# Shaping a minibinder against a monooxygenase

The target was a monooxygenase from Pseudomonadota.

Target sequence: MSNSQENRFVGPVLKNSEVGDAIVEAIYEDNNERKIEVEEHASYFRVKVEKECVIRFDTVSQMLGRDVTRADIEANMPSLEGFIRVDSEKMRFLATATDT

Starting binder: NQALLEPPDGKFDPAYALQQIRNAPPSVLEEAAREFAAEGEEEIENAEELLEDGVPPSDSDIVADDPEIAAAFRRFFIRILLRLLVAFLRRQ

Structure prediction before any mutation:
Amino acid sequence: MSNSQENRFVGPVLKNSEVGDAIVEAIYEDNNERKIEVEEHASYFRVKVEKECVIRFDTVSQMLGRDVTRADIEANMPSLEGFIRVDSEKMRFLATATDT
Amino acid sequence: NQALLEPPDGKFDPAYALQQIRNAPPSVLEEAAREFAAEGEEEIENAEELLEDGVPPSDSDIVADDPEIAAAFRRFFIRILLRLLVAFLRRQ
């Protein structure tokens, strides 16, 4: 029952790293119309965005100061929550498989 | 299959994770296992921290418009599940 509200929040778990920090900043930039909660832990952040989280690769690269790669993301994202939709420009985390 | 019909309640469910791994194409699983085996102990230790904190596992299928990107993220997703499974078993 109560977990249905938590399943409405989606997003990545990110390492405390230069890349992880850049992704968090990009999430704030590109999801500013949604509720964003960040849980801080010893070695990682859990980023939670209501209904949909968007990570635009251009925005991450801007925050990072270099082109971000898929390897960068994979090395700095130890977990995630949500249904993943990826294209050349962005990675989206959806609350359900039917949210498009 | 009841594991597929009951979404996670925000906790790691090893039976559900195994189901997701079993549903992967064999070639994707084989490559992900090789990539996982090349990772160090630090990745497993990070997964142990996630389990202790109750961070939910990945619960998604992956769709991408480029098959190469889709395959890469499928392998990545499987590696996340493998790290969590190993960490879970070590905590037993």

All structures and binding effects described here were computed, not measured.

## The helices and the loop between them

The first variant gave the binder leucine in place of Asn46, glutamine in place of Asp65 and phenylalanine in place of Leu84. Asn46 had grazed target Lys15, Asp65 had contacted target Val86 and Asp87, and Leu84 had no steady partner. In the predictions, these swaps appeared to boost binding, and the variant became the template for further changes. Leu46 lay against target Lys15 and Pro78, and Phe84 against target Ser79. This added packing may have outweighed the backbone hydrogen bond lost at position 65.

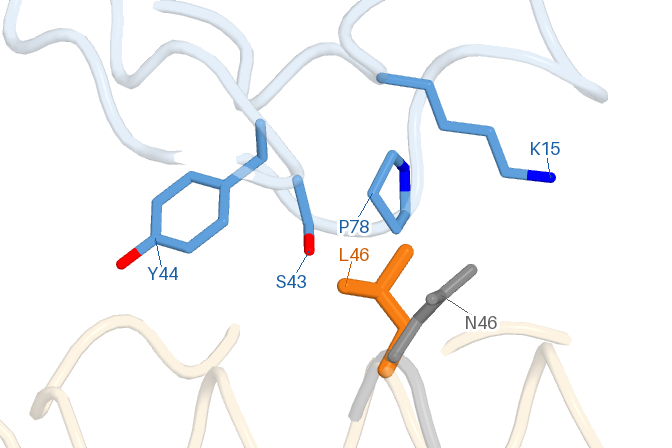
Leucine (orange) in place of binder Asn46 (gray), with target Lys15, Tyr44 and Pro78 (blue). The close-ups each come from a single predicted structure, whose polar contacts are dashed; the text goes by what most predictions agree on, which may be fewer bonds.

Next came threonine in place of Ile69, which had touched target Arg70, Val86, Asp87 and Ser88, and serine in place of Phe84, the partner of target Ser79. With these swaps, the predicted hold loosened greatly. No reliable complex emerged, perhaps because both traded hydrophobic bulk for small polar groups.

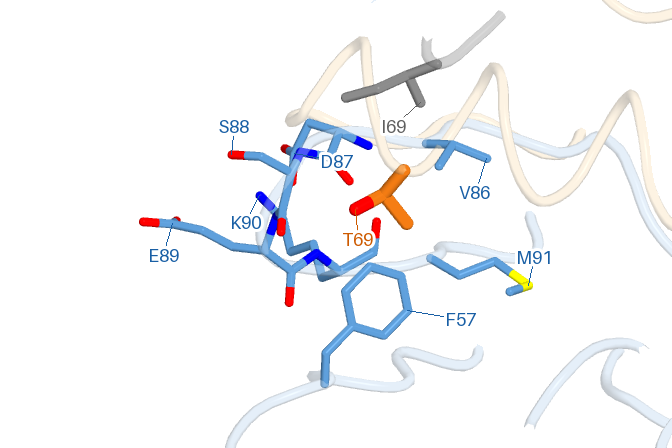
Threonine in place of Ile69, overlaid on the template near target Val86, Asp87 and Ser88.

Tyrosine in place of Val55 and leucine in place of Ala64 altered the loop. Val55 had contacted target Arg46 and Ser79, and Ala64 target Val86. Afterward, the binder was expected to bind far more loosely. Its placement was uncertain; the larger side chains may have lacked room.

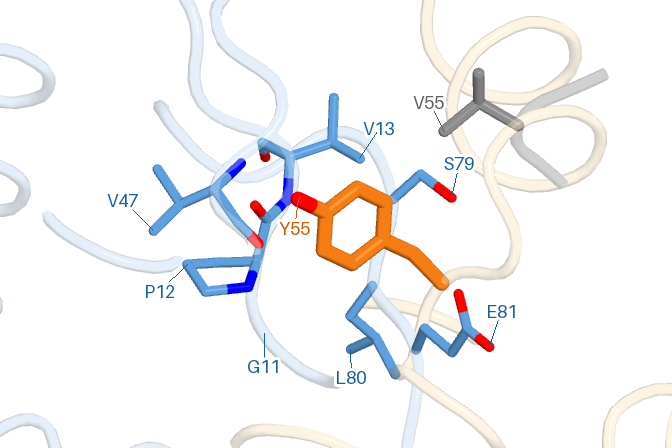
Tyrosine in place of Val55, overlaid on the template near target Val13, Ser79 and Glu81.

Leucine in place of Ala72, which had brushed target Arg70 and Glu74, accompanied aspartate in place of Phe84, beside target Ser79. This variant looked like a much worse binder than the template in the modelling. It found no convincing fit, possibly through crowding at 72 or lost aromatic packing at 84.

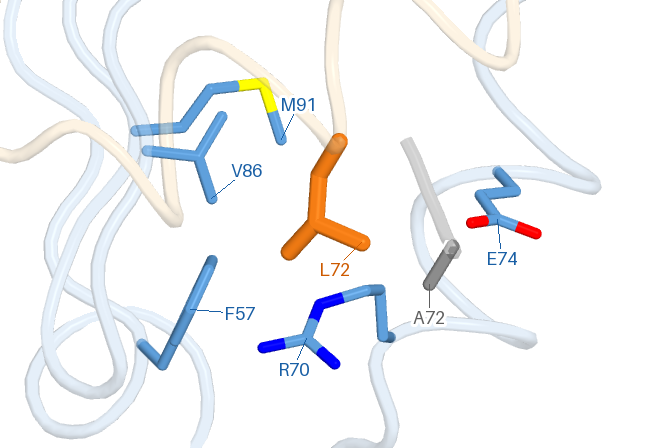
Leucine in place of Ala72, overlaid on the template near target Arg70 and Glu74.

Another variant combined isoleucine in place of Leu50, phenylalanine in place of Asp53 and tyrosine in place of Arg79. On the target, the originals had respectively nestled among Val13, Tyr44 and Pro78, hydrogen-bonded to Tyr44, and paired with Glu74. By computation, the swaps appeared to compromise binding severely. No dependable structure showed whether altered shape or lost polar bonds mattered more.

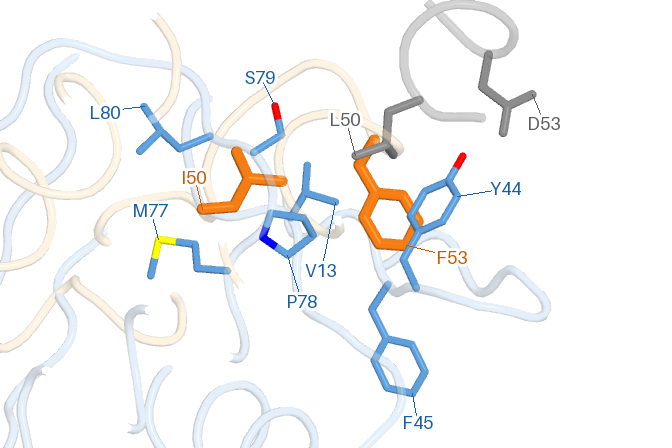
Isoleucine and phenylalanine in place of Leu50 and Asp53, overlaid on the template near target Val13, Tyr44 and Pro78.

## The target's strand edge and its surroundings

Proline in place of Ser60 came with glutamate in place of Val63 and alanine in place of Phe73. Ser60 had bonded to target Gly82, Val63 to the backbone of target Ile84 and Val86, and Phe73 had covered target Arg70, Val86 and Met91. With these swaps, the modelled hold loosened. Glu63 kept the backbone bonds and added a salt bridge to target Arg85, but Ala73 lost the ring's packing, a plausible cost.

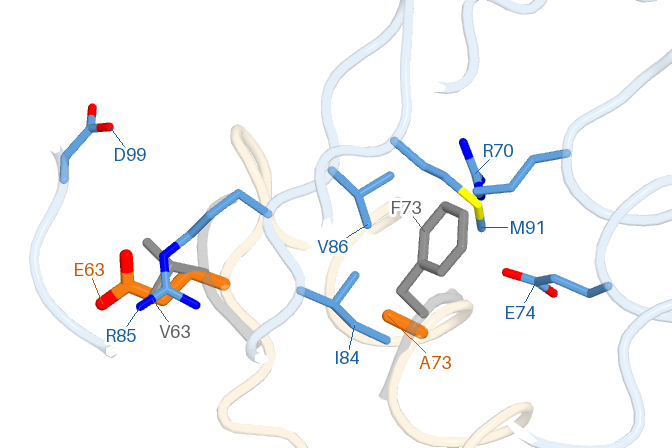
Glutamate and alanine in place of Val63 and Phe73, with target Arg70, Arg85 and Val86.

Phenylalanine in place of Ser60, the partner of target Gly82, joined tyrosine in place of Phe76 and phenylalanine in place of Arg83. Phe76 had rested on target Glu74, Met77 and Leu80, while Arg83 had skimmed target Pro78. After this change, predicted binding was much looser. Tyr76 hydrogen-bonded to target Met77, but binder positions 58 and 60 lost their bonds to the target backbone, suggesting an unseated loop.

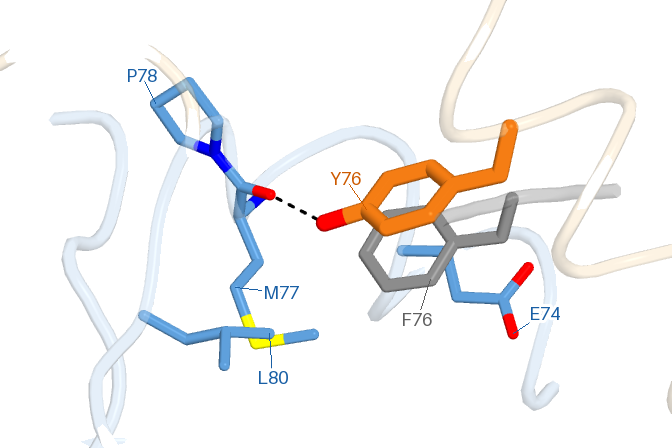
Tyrosine in place of Phe76, with target Glu74, Met77 and Leu80.

Asparagine in place of Glu43, glutamate in place of Asp61 and tryptophan in place of Phe73 followed. The original acids had formed salt bridges with target Lys15 and Arg85, and Phe73 had touched target Arg70, Val86 and Met91. The modelled variant looked like a worse binder than the template. Trp73 kept those partners, so the likelier cost was losing both salt bridges and the backbone bond from position 61 to target Ile84.

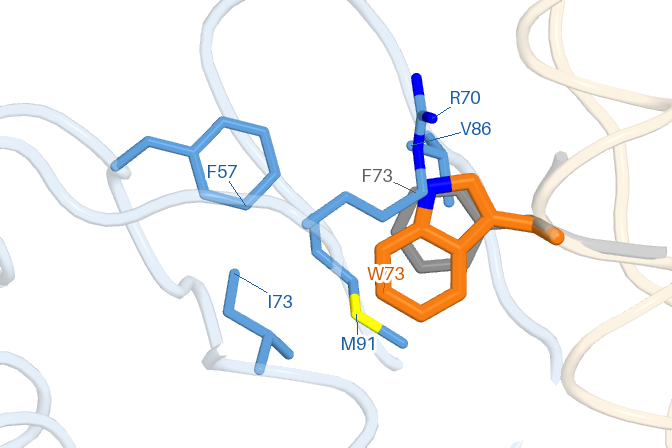
Tryptophan in place of Phe73, with target Arg70, Val86 and Met91.

Isoleucine in place of Pro56, which had grazed target Ser79 and Leu80, was paired with methionine in place of Phe73, over target Val86. In the calculations, the pair appeared to compromise binding badly. The binder shifted, Met73 moved onto target Leu80, and Ser58 lost its backbone bond there, perhaps loosening the loop.

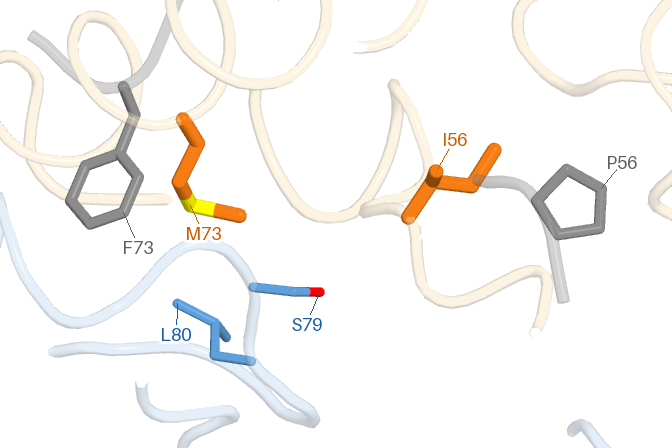
Methionine and isoleucine in place of Phe73 and Pro56, near target Ser79 and Leu80, with the template overlaid on the variant.

Histidine in place of Glu43 and serine in place of Asp53 changed the partners of target Lys15 and Tyr44. With both swaps, the computed hold slackened sharply. No trustworthy arrangement emerged, suggesting that one or both acids helped position their helix.

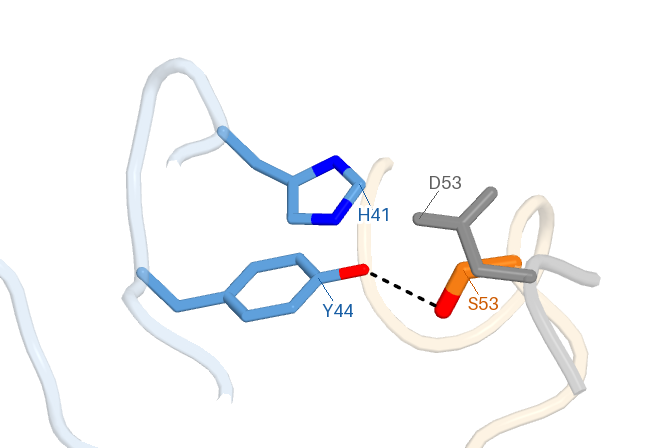
Serine in place of Asp53, with target His41 and Tyr44.

Glycine in place of Asp59, which had brushed target Gly82 and Phe83, accompanied isoleucine in place of Phe73, against target Arg70, Val86 and Met91. Afterward, the binder was predicted to bind far more loosely. It could not be placed reliably; loop flexibility or a poor fit at 73 might have been responsible.

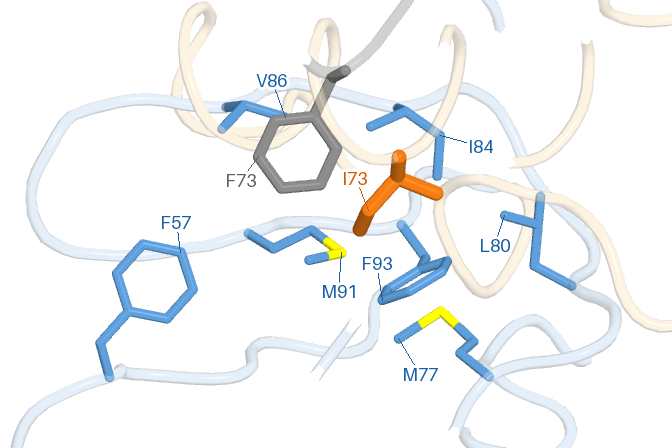
Isoleucine in place of Phe73, overlaid on the template near target Ile84, Val86 and Met91.

Glycine in place of Pro56, lightly touching target Ser79 and Leu80, came with valine in place of Phe73, on the patch around target Val86. This variant looked like a better binder in the predictions and became the template. Val73 kept only target Val86, and Gly56 made glancing contacts. The contacts did not explain the gain, and neither swap was tested alone.

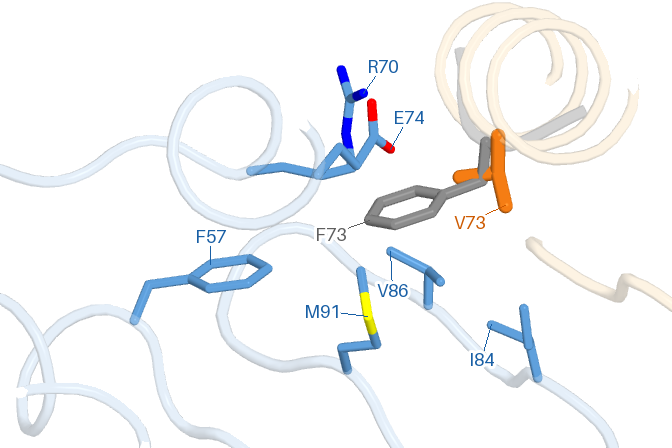
Valine in place of Phe73, with target Arg70, Ile84 and Val86.

Glycine in place of Asp59, by then resting on target Phe83, returned alongside tyrosine in place of Val63, which had bonded to the target strand and leaned on its Arg85. By prediction, the swaps appeared to boost binding, and both entered the template. Tyr63 kept those contacts, perhaps offering the arginine a broader face, and binder Glu6 reached target Phe83. Tolerance of Gly59 here hinted that Ile73 had been the earlier problem.

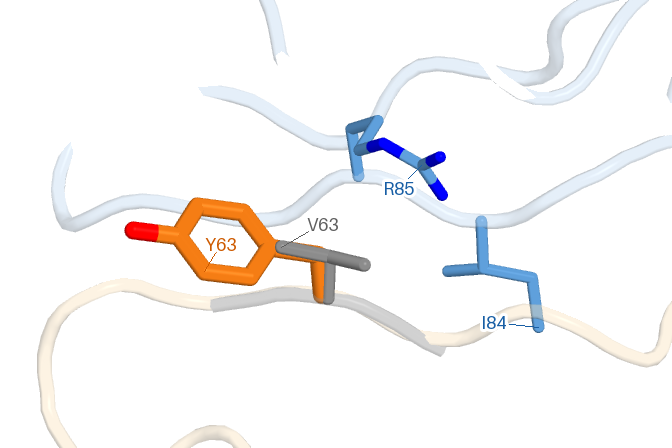
Tyrosine in place of Val63, with target Ile84 and Arg85.

## The flanks and charged residues

Methionine in place of Asp53, hydrogen-bonded to target Tyr44, joined asparagine in place of Ile69, seated on target Val86. With these swaps, the expected hold weakened greatly. No credible complex formed, plausibly because methionine could not supply that bond and asparagine suited a hydrophobic neighbor poorly.

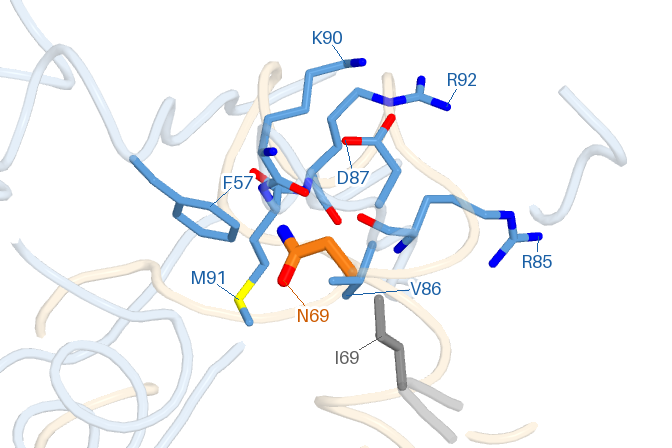
Asparagine in place of Ile69, overlaid on the template near target Val86 and Met91.

Glutamine in place of Asp61 and glutamate in place of Tyr63 altered two neighbors of target Arg85, the first its salt-bridge partner. Afterward, the binder was predicted to bind about as before, and the template stayed. Backbone pairing survived while the salt bridge moved to Glu63, so gain and loss may have cancelled.

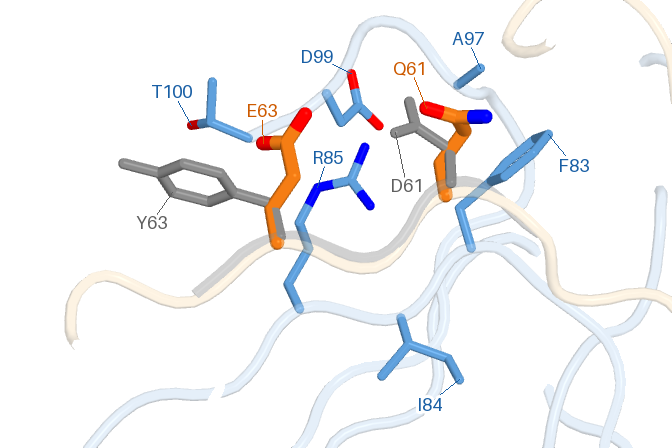
Glutamate and glutamine in place of Tyr63 and Asp61, with target Phe83, Ile84 and Arg85.

Arginine in place of both Asp9 and Ala72 changed residues that had only skimmed target Glu81 and Arg70, respectively. The computed variant looked like a worse binder than the template. Arg72 paired with target Glu74, but Arg9 approached target Arg8, and binder Glu6 and Ala64 lost their packing. Repulsion and those losses may have outweighed the new bridge.

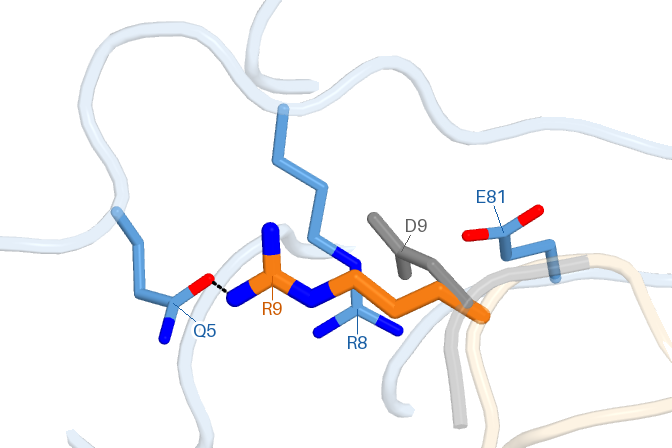
Arginine in place of Asp9, with target Gln5, Arg8 and Glu81.

## The interface as a whole

The best design carried Leu46, Gly56, Gly59, Tyr63, Gln65, Val73 and Phe84. It was predicted to bind far better than the start, through a confidently modelled interface.

Its sequence: NQALLEPPDGKFDPAYALQQIRNAPPSVLEEAAREFAAEGEEEIELAEELLEDGVGPSGSDIYAQDPEIAAAVRRFFIRILLRFLVAFLRRQ

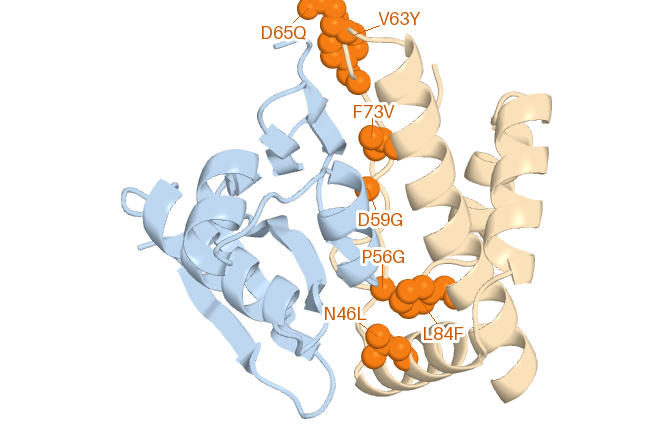
The whole complex, with the target pale blue, the binder pale orange and side chains changed from the start as orange spheres.

The predictions favored a binder loop whose backbone paired with target Leu80, Ile84 and Val86 through positions 58, 61 and 63, with an acid at 61 or 63 facing target Arg85. Around it they favored hydrophobic side chains: leucines at 46 and 50 over target Pro78, Ile69 and Val73 on target Val86, and Phe76, Phe77, Ile80 and Phe84 along target Met77 to Leu80. Binder Glu43 and Asp53 supplied polar links to target Lys15 and Tyr44.

They disfavored variants with polar residues at binder 69 or 84, added bulk at 55 and 64, replacements for Glu43, Asp53 or Ser60, or positive charge near target Arg8. Position 73 followed no simple size rule, since valine appeared in an improved variant while alanine, isoleucine, methionine and tryptophan did not. Because swaps always came in groups, each single-residue preference remained an inference.